The target was an SH3 domain-containing protein from Pleosporales.

Target sequence: MSNTPRRPRLQPRPIRVKAIHAFSAQRSSELSLSPGDEIVVCEINEIGWTFGRCLANGRSGWFPITYTEDVGVEMTLERL

Starting antibody Fv, numbered sequentially along each chain: VH: EVQLVQSGAEVKKPGESLKISCKGSGYTFTNHGIGWVRQMPGKGLEWMGIIFPLASVTRYSPSFQGQVTISADKSISTAYLQWSSLKASDTAMYYCAREENLGRGFGFWGQGTLVTVSS VL: DIVMTQSPDSLAVSLGERATINCKSSQSLFRLVLNKNLLAWYQQKPGQPPKLLIYWASTRASGVPDRFSGSGSGTDFTLTISSLQAEDVAVYYCQQSLKTPFTFGQGTKVEIK

Computed backbone of the complex, before any changes:
């Protein structure tokens, strides 16, 4: 956790993606997606399985990154 | 060794149905999408659509939506491209290709299936 | 749909000289979550399927000779063949893999001058 004093400074927020295809979890470790769901991305493996948390329901799990698109990163200026 | 082996060349008449196949081997079939690409004689590459076999999600180019059906059988690691009623304008080479994940493009291609539709 | 436009449509280059092919997309191809531009280049020789040369705009695919290089970002991309060989006579395509449909450029034919 960074404790930086200088401002203004840009700090990227966690990257969010939005589901553009439905995905039904087949294992308890997987996260089901409905189109429009926004997910905070934590980790992506080399074949595109992605771990994240769905903002709408708070559930976490693995899903395919190719079923999503970027939402965009909101740059937040940290205020002193 | 990753391979995609397509079904053989077809000679058909307008109005006939056709289902061509693309069998993947040497990898876990459900880890990758299979795309279909048309190349009309003397023309460039046209992306038709893709299936992601894991959840059977299919996406089509608008030009091919409703014109063809893309499907897969996970139990035999095979993707399909299907027409219910062929037209002479469907005469082309058809390739299947494996999507490499993470936006790495299409790294493995089938040998192509030539479809000829004529009276 | 993302439109991919290549230039030139054809070019003739002497053996051992540099060939340069440009590709422009109608939208940025940058995928933030991957930190990559999702642009690929393919080579297609007569009677053969396409062969992946470059992905992520600048990463050479396995087995591709060093004379092939890719550059660019956002909407403007370049494939360079630093010293054209006889076996490089082919049609070259760019393709975006940011959004379906994963559209191709119209192709660039490279010939020996």
């Amino acid at each position: 956790m960074s404790n930086t004093p200088r401002r203004p400074r840009l700090q990227p927020r966690p990257i969010r993606v939005k589901a553009i295809h439905a995905f039904s979890a087949q294992r308890s470790s997987e996260l089901s997606l409905s189109p429009g769901d926004e997910i905070v991305v934590c980790e992506i493996n080399e074949i595109g399985w992605t771990f994240g948390r769905c903002l709408a329901n708070g559930r976490s799990g693995w899903f395919p990154i190719t079923y999503t698109e970027d939402v965009g990163v909101e740059m937040t200026l940290e205020r002193l | 060794e990753v391979q995609l082996v397509q079904s053989g060349a077809e000679v058909k008449k307008p109005g006939e149905s056709l289902k061509i196949s693309c069998k993947g081997s040497g990898y876990t079939f459900t880890n990758h999408g299979i795309g279909w690409v048309r190349q009309m004689p003397g023309k460039g590459l046209e992306w038709m659509g893709i299936i992601f076999p894991l959840a059977s999600v299919t996406r089509y180019s608008p030009s091919f939506q409703g014109q063809v059906t893309i499907s897969a059988d996970k139990s035999i690691s095979t993707a399909y491209l299907q027409w219910s009623s062929l037209k002479a304008s469907d005469t082309a080479m058809y390739y299947c290709a494996r999507e490499e994940n993470l936006g790495r493009g299409f790294g493995f291609w089938g040998q192509g299936t030539l479809v000829t539709v004529s009276s | 749909d993302i439109v991919m436009t290549q230039s030139p449509d054809s070019l003739a280059v002497s053996l051992g000289e540099r060939a340069t092919i440009n590709c422009k997309s109608s939208q940025s191809l940058f995928r933030l979550v991957l930190n990559k531009n999702l642009l690929a280049w393919y080579q297609q020789k007569p009677g053969q399927p396409p062969k992946l040369l470059i992905y992520w705009a600048s990463t050479r695919a396995s087995g591709v000779p060093d004379r092939f290089s890719g550059s660019g970002s956002g909407t403007d991309f370049t494939l360079t063949i630093s010293s054209l060989q006889a076996e490089d006579v082919a049609v070259y395509y760019c393709q975006q893999s940011l959004k379906t449909p994963f559209t191709f450029g119209q192709g660039t034919k490279v010939e020996i001058k």

All structures and binding changes were predicted by computation, and none was confirmed by measurement.

The first variant introduced VH A55Q and VH N59 in place of R59 (R59N), and its predicted affinity rose. In CDR-H2, VH A55 had rested against target Y67, whereas the longer glutamine reached target F23 and S24 and hydrogen-bonded to the S24 backbone. VH N59 only grazed target H21, which the arginine had lain against. The added reach at VH 55 was a plausible source of the gain, and both mutations were kept.

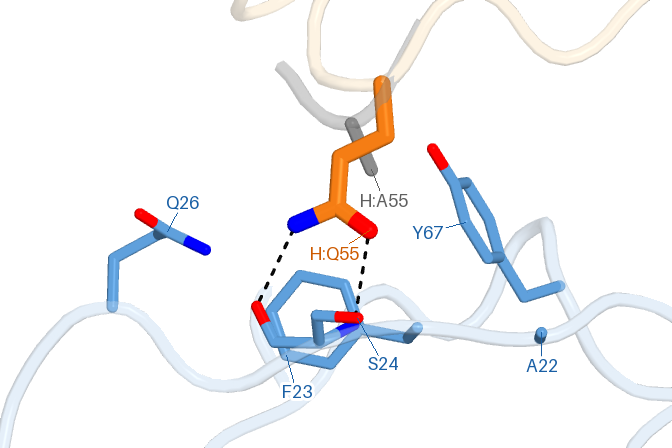
VH A55Q near target F23, S24 and Y67, with the old side chain gray, the new one orange and target residues blue. In every panel, a dashed line is a polar contact in that particular model; the text goes by what most predictions agree on, which may be fewer bonds.

The variant with VH F52Y and VH V57P was predicted to outbind the running best. VH F52 had by then only skimmed target T66 and Y67, but the tyrosine settled against both. The proline kept the valine's contacts with target H21 and Y67 and may have stiffened CDR-H2. VH Q55 gained a backbone hydrogen bond to target Y67, while CDR-H3 lost contacts at target E46 and G48. Both mutations were carried forward.

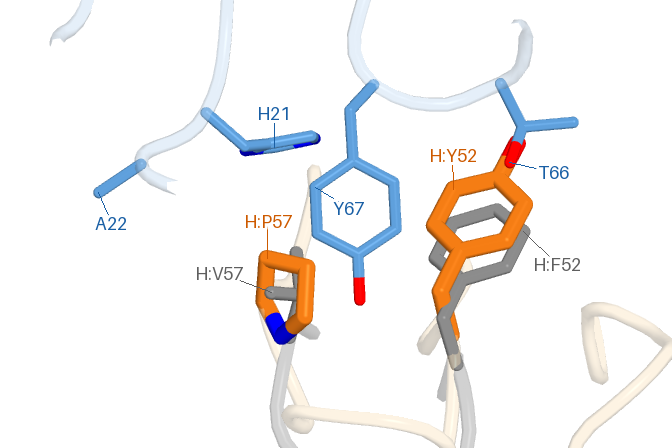
VH V57P and VH F52Y with target H21, T66 and Y67.

Under VH P57R and VL V33T, modelled binding was severely impaired. The arginine added a hydrogen bond to the backbone of target A22. In CDR-L1, VL V33 had sat among target I15, V17, V41, I44 and I65. Threonine, similar in size but polar, lost V41, I44 and I65 and bonded to target D70. The new hydrogen bonds probably could not repay the lost hydrophobic packing or proline rigidity.

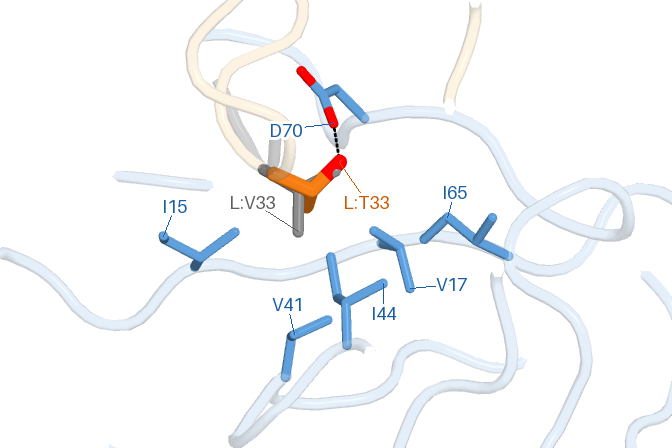
VL V33T among target I15, V17, V41, I44, I65 and D70.

VH N101S and VL V33F were evaluated next, and this variant was computed to bind more weakly than the running best. The serine, in CDR-H3, touched target I47 as the asparagine had. The phenylalanine lost target V17, and nearby VL R31 lost its hydrogen bonds to target T68 and its contact with E69. The ring may have been too bulky, displacing CDR-L1.

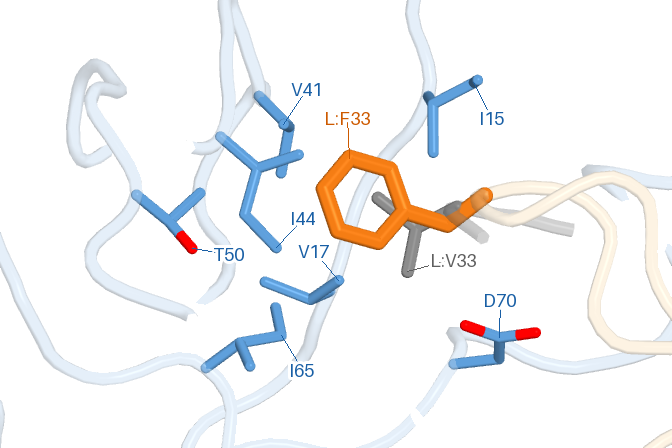
VL V33F with target I15, V17, V41, I44 and I65.

The sequence containing VH T58S and VH N101H bound about as tightly as the running best in the prediction. Either residue at VH 58 only brushed target H21, and the histidine took over the contact with target I47. Both positions seemed tolerant, and neither mutation was kept.

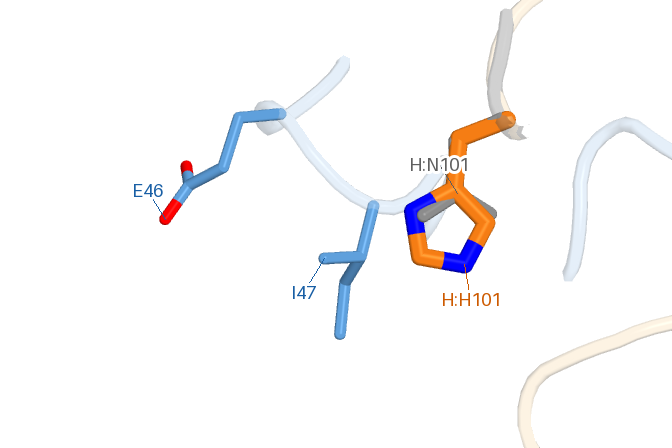
VH N101H beside target E46 and I47.

With the reversions VH Q55A and VH N59R, predicted affinity fell sharply. The alanine stayed on target Y67 but gave up F23 and S24, including the S24 hydrogen bond. The arginine bonded to target H21, as the asparagine had in the running best, and also to the backbone of target I20. That extra bond apparently could not replace the glutamine's contacts.

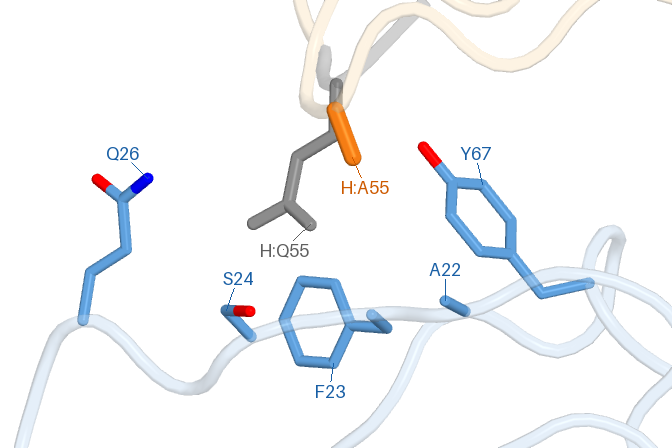
VH Q55A near target F23, S24 and Y67.

The variant with VH S56G and VL R31E was predicted to fall far short of the running best. It could not be placed reliably on the target, so its contacts were unknown. VL R31 had hydrogen-bonded to target T68, lain along E69 and formed a salt bridge with D70. Glutamate would probably be repelled by these acidic residues, though the glycine might also have loosened CDR-H2.

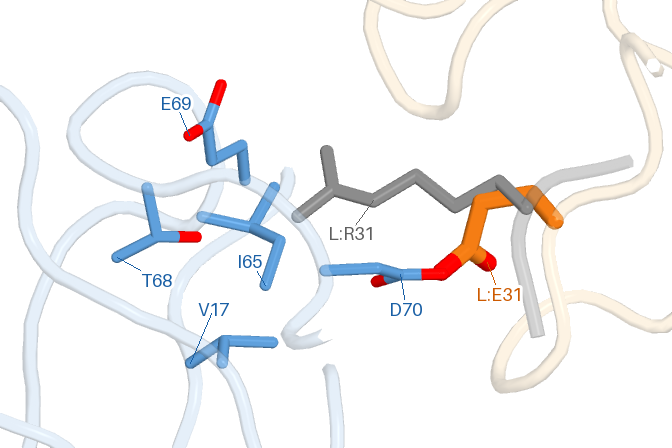
VL R31E near target T68, E69 and D70, with the variant laid onto the earlier design's pose.

Computed binding under VH Y52N and VH E99F was greatly impaired. The asparagine kept target Y67 but no longer covered T66. Phenylalanine at VH 99, like the glutamate, scarcely reached target T66, and VL L32 lost target I15. Removing the ring at VH 52 was the more visible explanation.

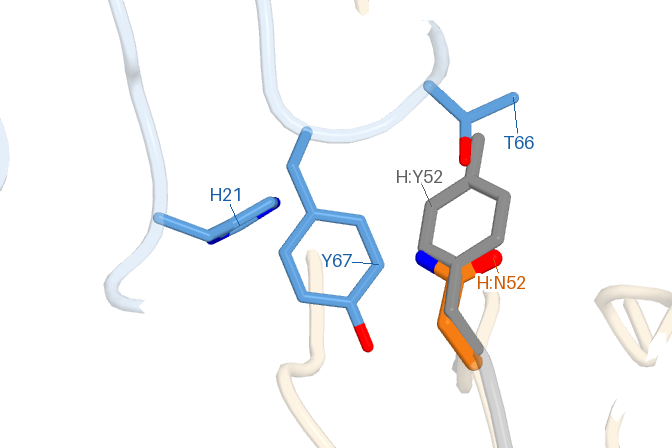
VH Y52N with target H21, T66 and Y67.

When VH N59R and VL F30Y were evaluated, the variant was predicted to bind more weakly than the running best. The arginine traded the hydrogen bond to target H21 for one to the I20 backbone, and VH Y52 lost its packing against target Y67. VL 30, previously just touching target D70, made no lasting contact. Arginine at VH 59 had now featured in two weaker variants, suggesting that the shorter asparagine fitted better.

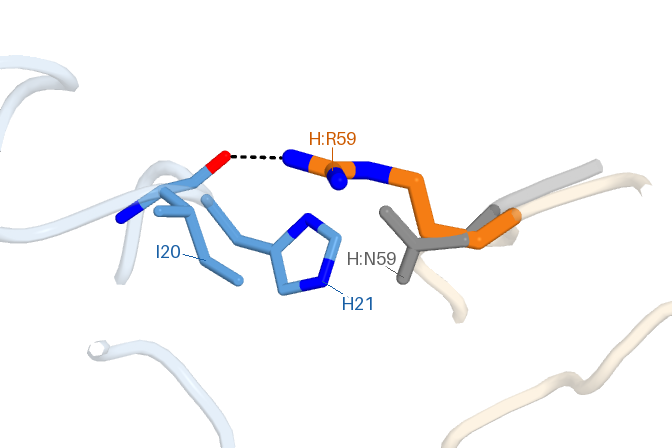
VH N59R beside target I20 and H21.

The sequence containing VH Y52R and VH L102A bound far more loosely in the model. The arginine bonded to target H21 but left T66, and the alanine touched target G48 where the leucine had met E46. The antibody shifted, pulling VH L54 off target W49 and VH Q55 off target F23 and its S24 hydrogen bond. Scattered new contacts apparently did not compensate.

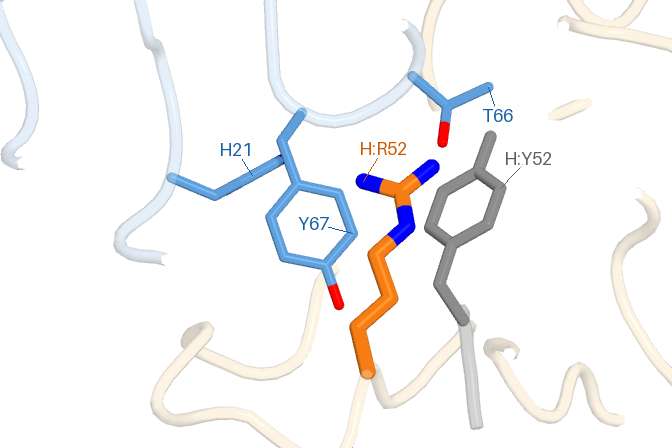
VH Y52R with target H21, T66 and Y67.

Introducing VH Q55D and VH L102Y lowered predicted affinity steeply. No dependable binding arrangement emerged, leaving the cause uncertain. Aspartate is shorter than glutamine and lacks its amide donor, so it may have failed to engage target F23 and S24. Tyrosine might also have crowded the space beside target E46.

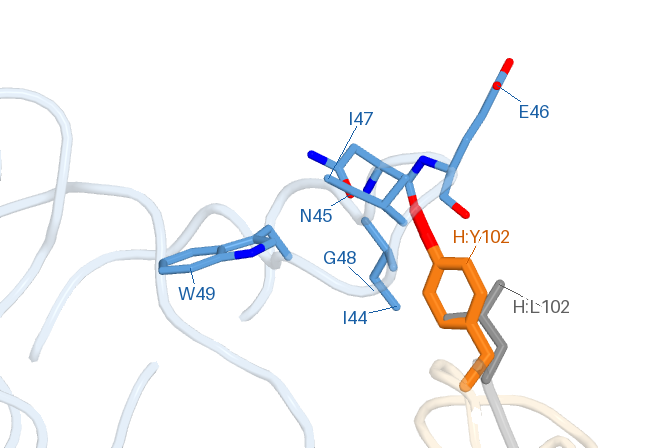
VH L102Y near target I44, E46, I47 and W49.

The variant with VH N31L and VH N101F roughly matched the running best in predicted binding. The leucine, in CDR-H1, only skimmed target I47 and W49, much as the asparagine had skimmed I47. The phenylalanine lay against target I47, as every residue tried at VH 101 had. Extra hydrophobic surface here brought no evident benefit, and neither mutation was retained.

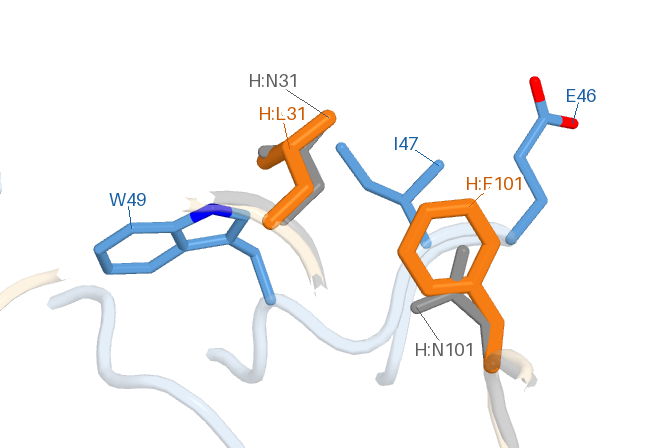
VH N101F and VH N31L near target I47 and W49.

Under VH Y52D and VH L54V, predicted binding was much impaired. The aspartate hydrogen-bonded to target T66 and Y67 but no longer packed against T66. The valine kept target W49 and added F23, while VH P57 lost target H21. Polar bonds seemed a poor substitute for the ring, perhaps because burying a charge is costly.

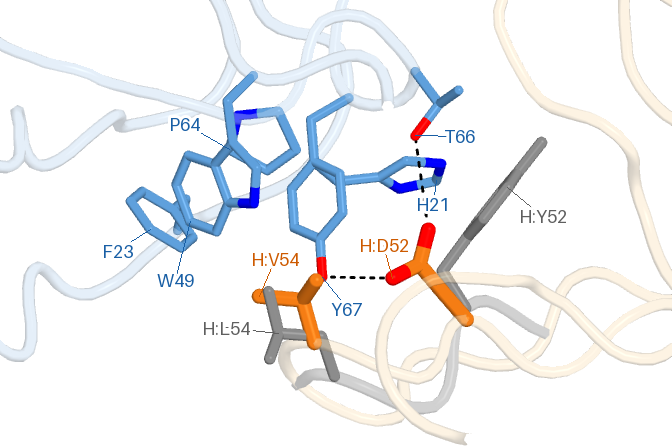
VH Y52D and VH L54V with target F23, W49, T66 and Y67.

Evaluation of VH Y52Q and VH T58S predicted far weaker binding than the running best. The glutamine kept only target Y67, and the serine had no lasting contact. The antibody moved, and CDR-H2 lost contacts with target W49 and H21 and a hydrogen bond to Y67. Because VH T58S had been tolerated earlier, losing the tyrosine was the likely cause.

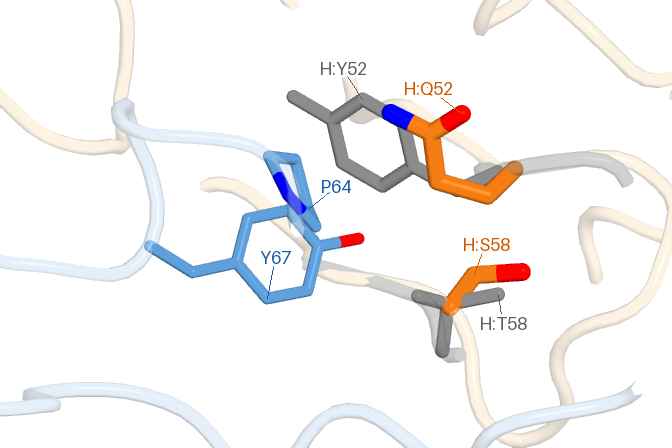
VH Y52Q and VH T58S with target P64 and Y67, the old binder laid onto the new pose.

The sequence containing VL R31H and VL L32I was computed to bind much more loosely. The antibody docked differently, with the histidine against target Q26, R27, E30 and W49 and the isoleucine's backbone bonded to Q26. Gone were the arginine's bonds to target T68 and D70, along with the leucine's packing on target I15 and V73 and its backbone bond to D70. The original pair probably anchored CDR-L1.

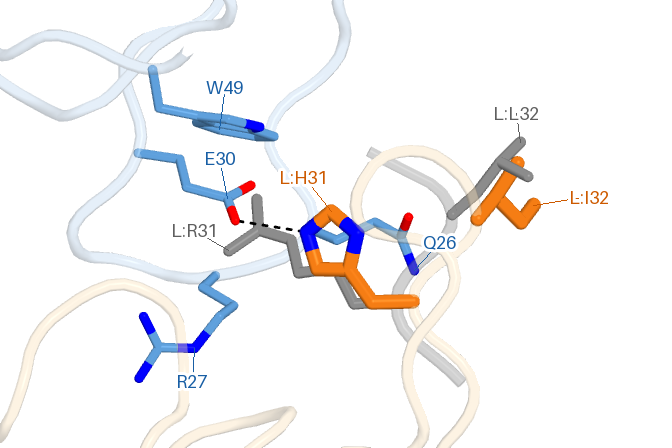
VL R31H and VL L32I with target Q26, R27, E30 and W49, the old binder laid onto the new pose.

With VH E99L and VH G103F, predicted affinity rose. The leucine, like the glutamate, hardly reached target T66. The glycine had made no stable contact, whereas the phenylalanine lay against target I65 and T66. Covering that surface plausibly drove the gain, although removing the charge at VH 99 may have helped. Both mutations were kept.

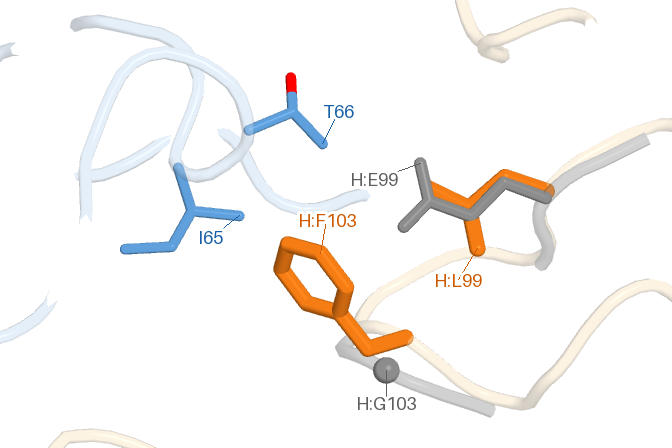
VH G103F and VH E99L beside target I65 and T66.

This variant was the best overall, combining VH F52Y, A55Q, V57P, R59N, E99L and G103F with an unchanged VL. Its interface was modelled confidently, and it was predicted to bind far better than the starting antibody.

Final sequence: VH: EVQLVQSGAEVKKPGESLKISCKGSGYTFTNHGIGWVRQMPGKGLEWMGIIYPLQSPTNYSPSFQGQVTISADKSISTAYLQWSSLKASDTAMYYCARLENLFRGFGFWGQGTLVTVSS VL: DIVMTQSPDSLAVSLGERATINCKSSQSLFRLVLNKNLLAWYQQKPGQPPKLLIYWASTRASGVPDRFSGSGSGTDFTLTISSLQAEDVAVYYCQQSLKTPFTFGQGTKVEIK

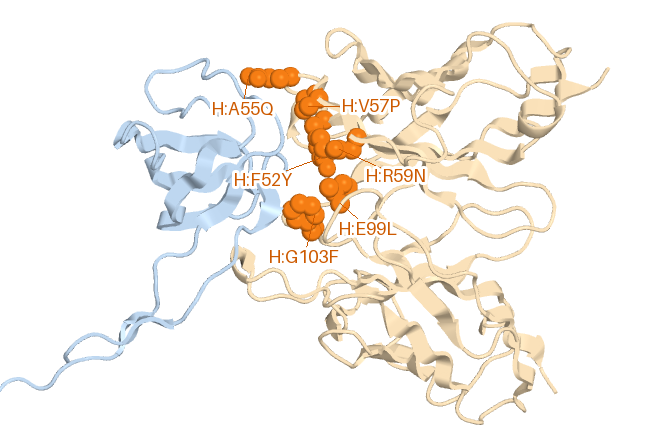
The whole final complex, with the target pale blue, the binder pale orange and side chains that differ from the start as orange spheres.

The predictions favored aromatic packing over target I65, T66 and Y67, supplied by VH Y52 and F103. Around these, they favored a long neutral amide at VH 55 for target F23 and S24, and VH P57 and N59 beside target H21. VH L54 and L102 covered target W49 and E46, while VH 58 and 101 appeared tolerant. In VL, the predictions favored arginine at 31 for target T68 and D70, leucine at 32 against target I15 and V73, and a compact hydrophobic residue at 33 among target I15, V17, V41 and I44.

They disfavored non-aromatic polar residues at VH 52, shorter side chains at VH 55, arginine at VH 59, replacing VL R31, and polar or bulky residues at VL 33. Mutations always came in pairs, so these preferences remained inferences, but new hydrogen bonds repeatedly failed to offset lost packing.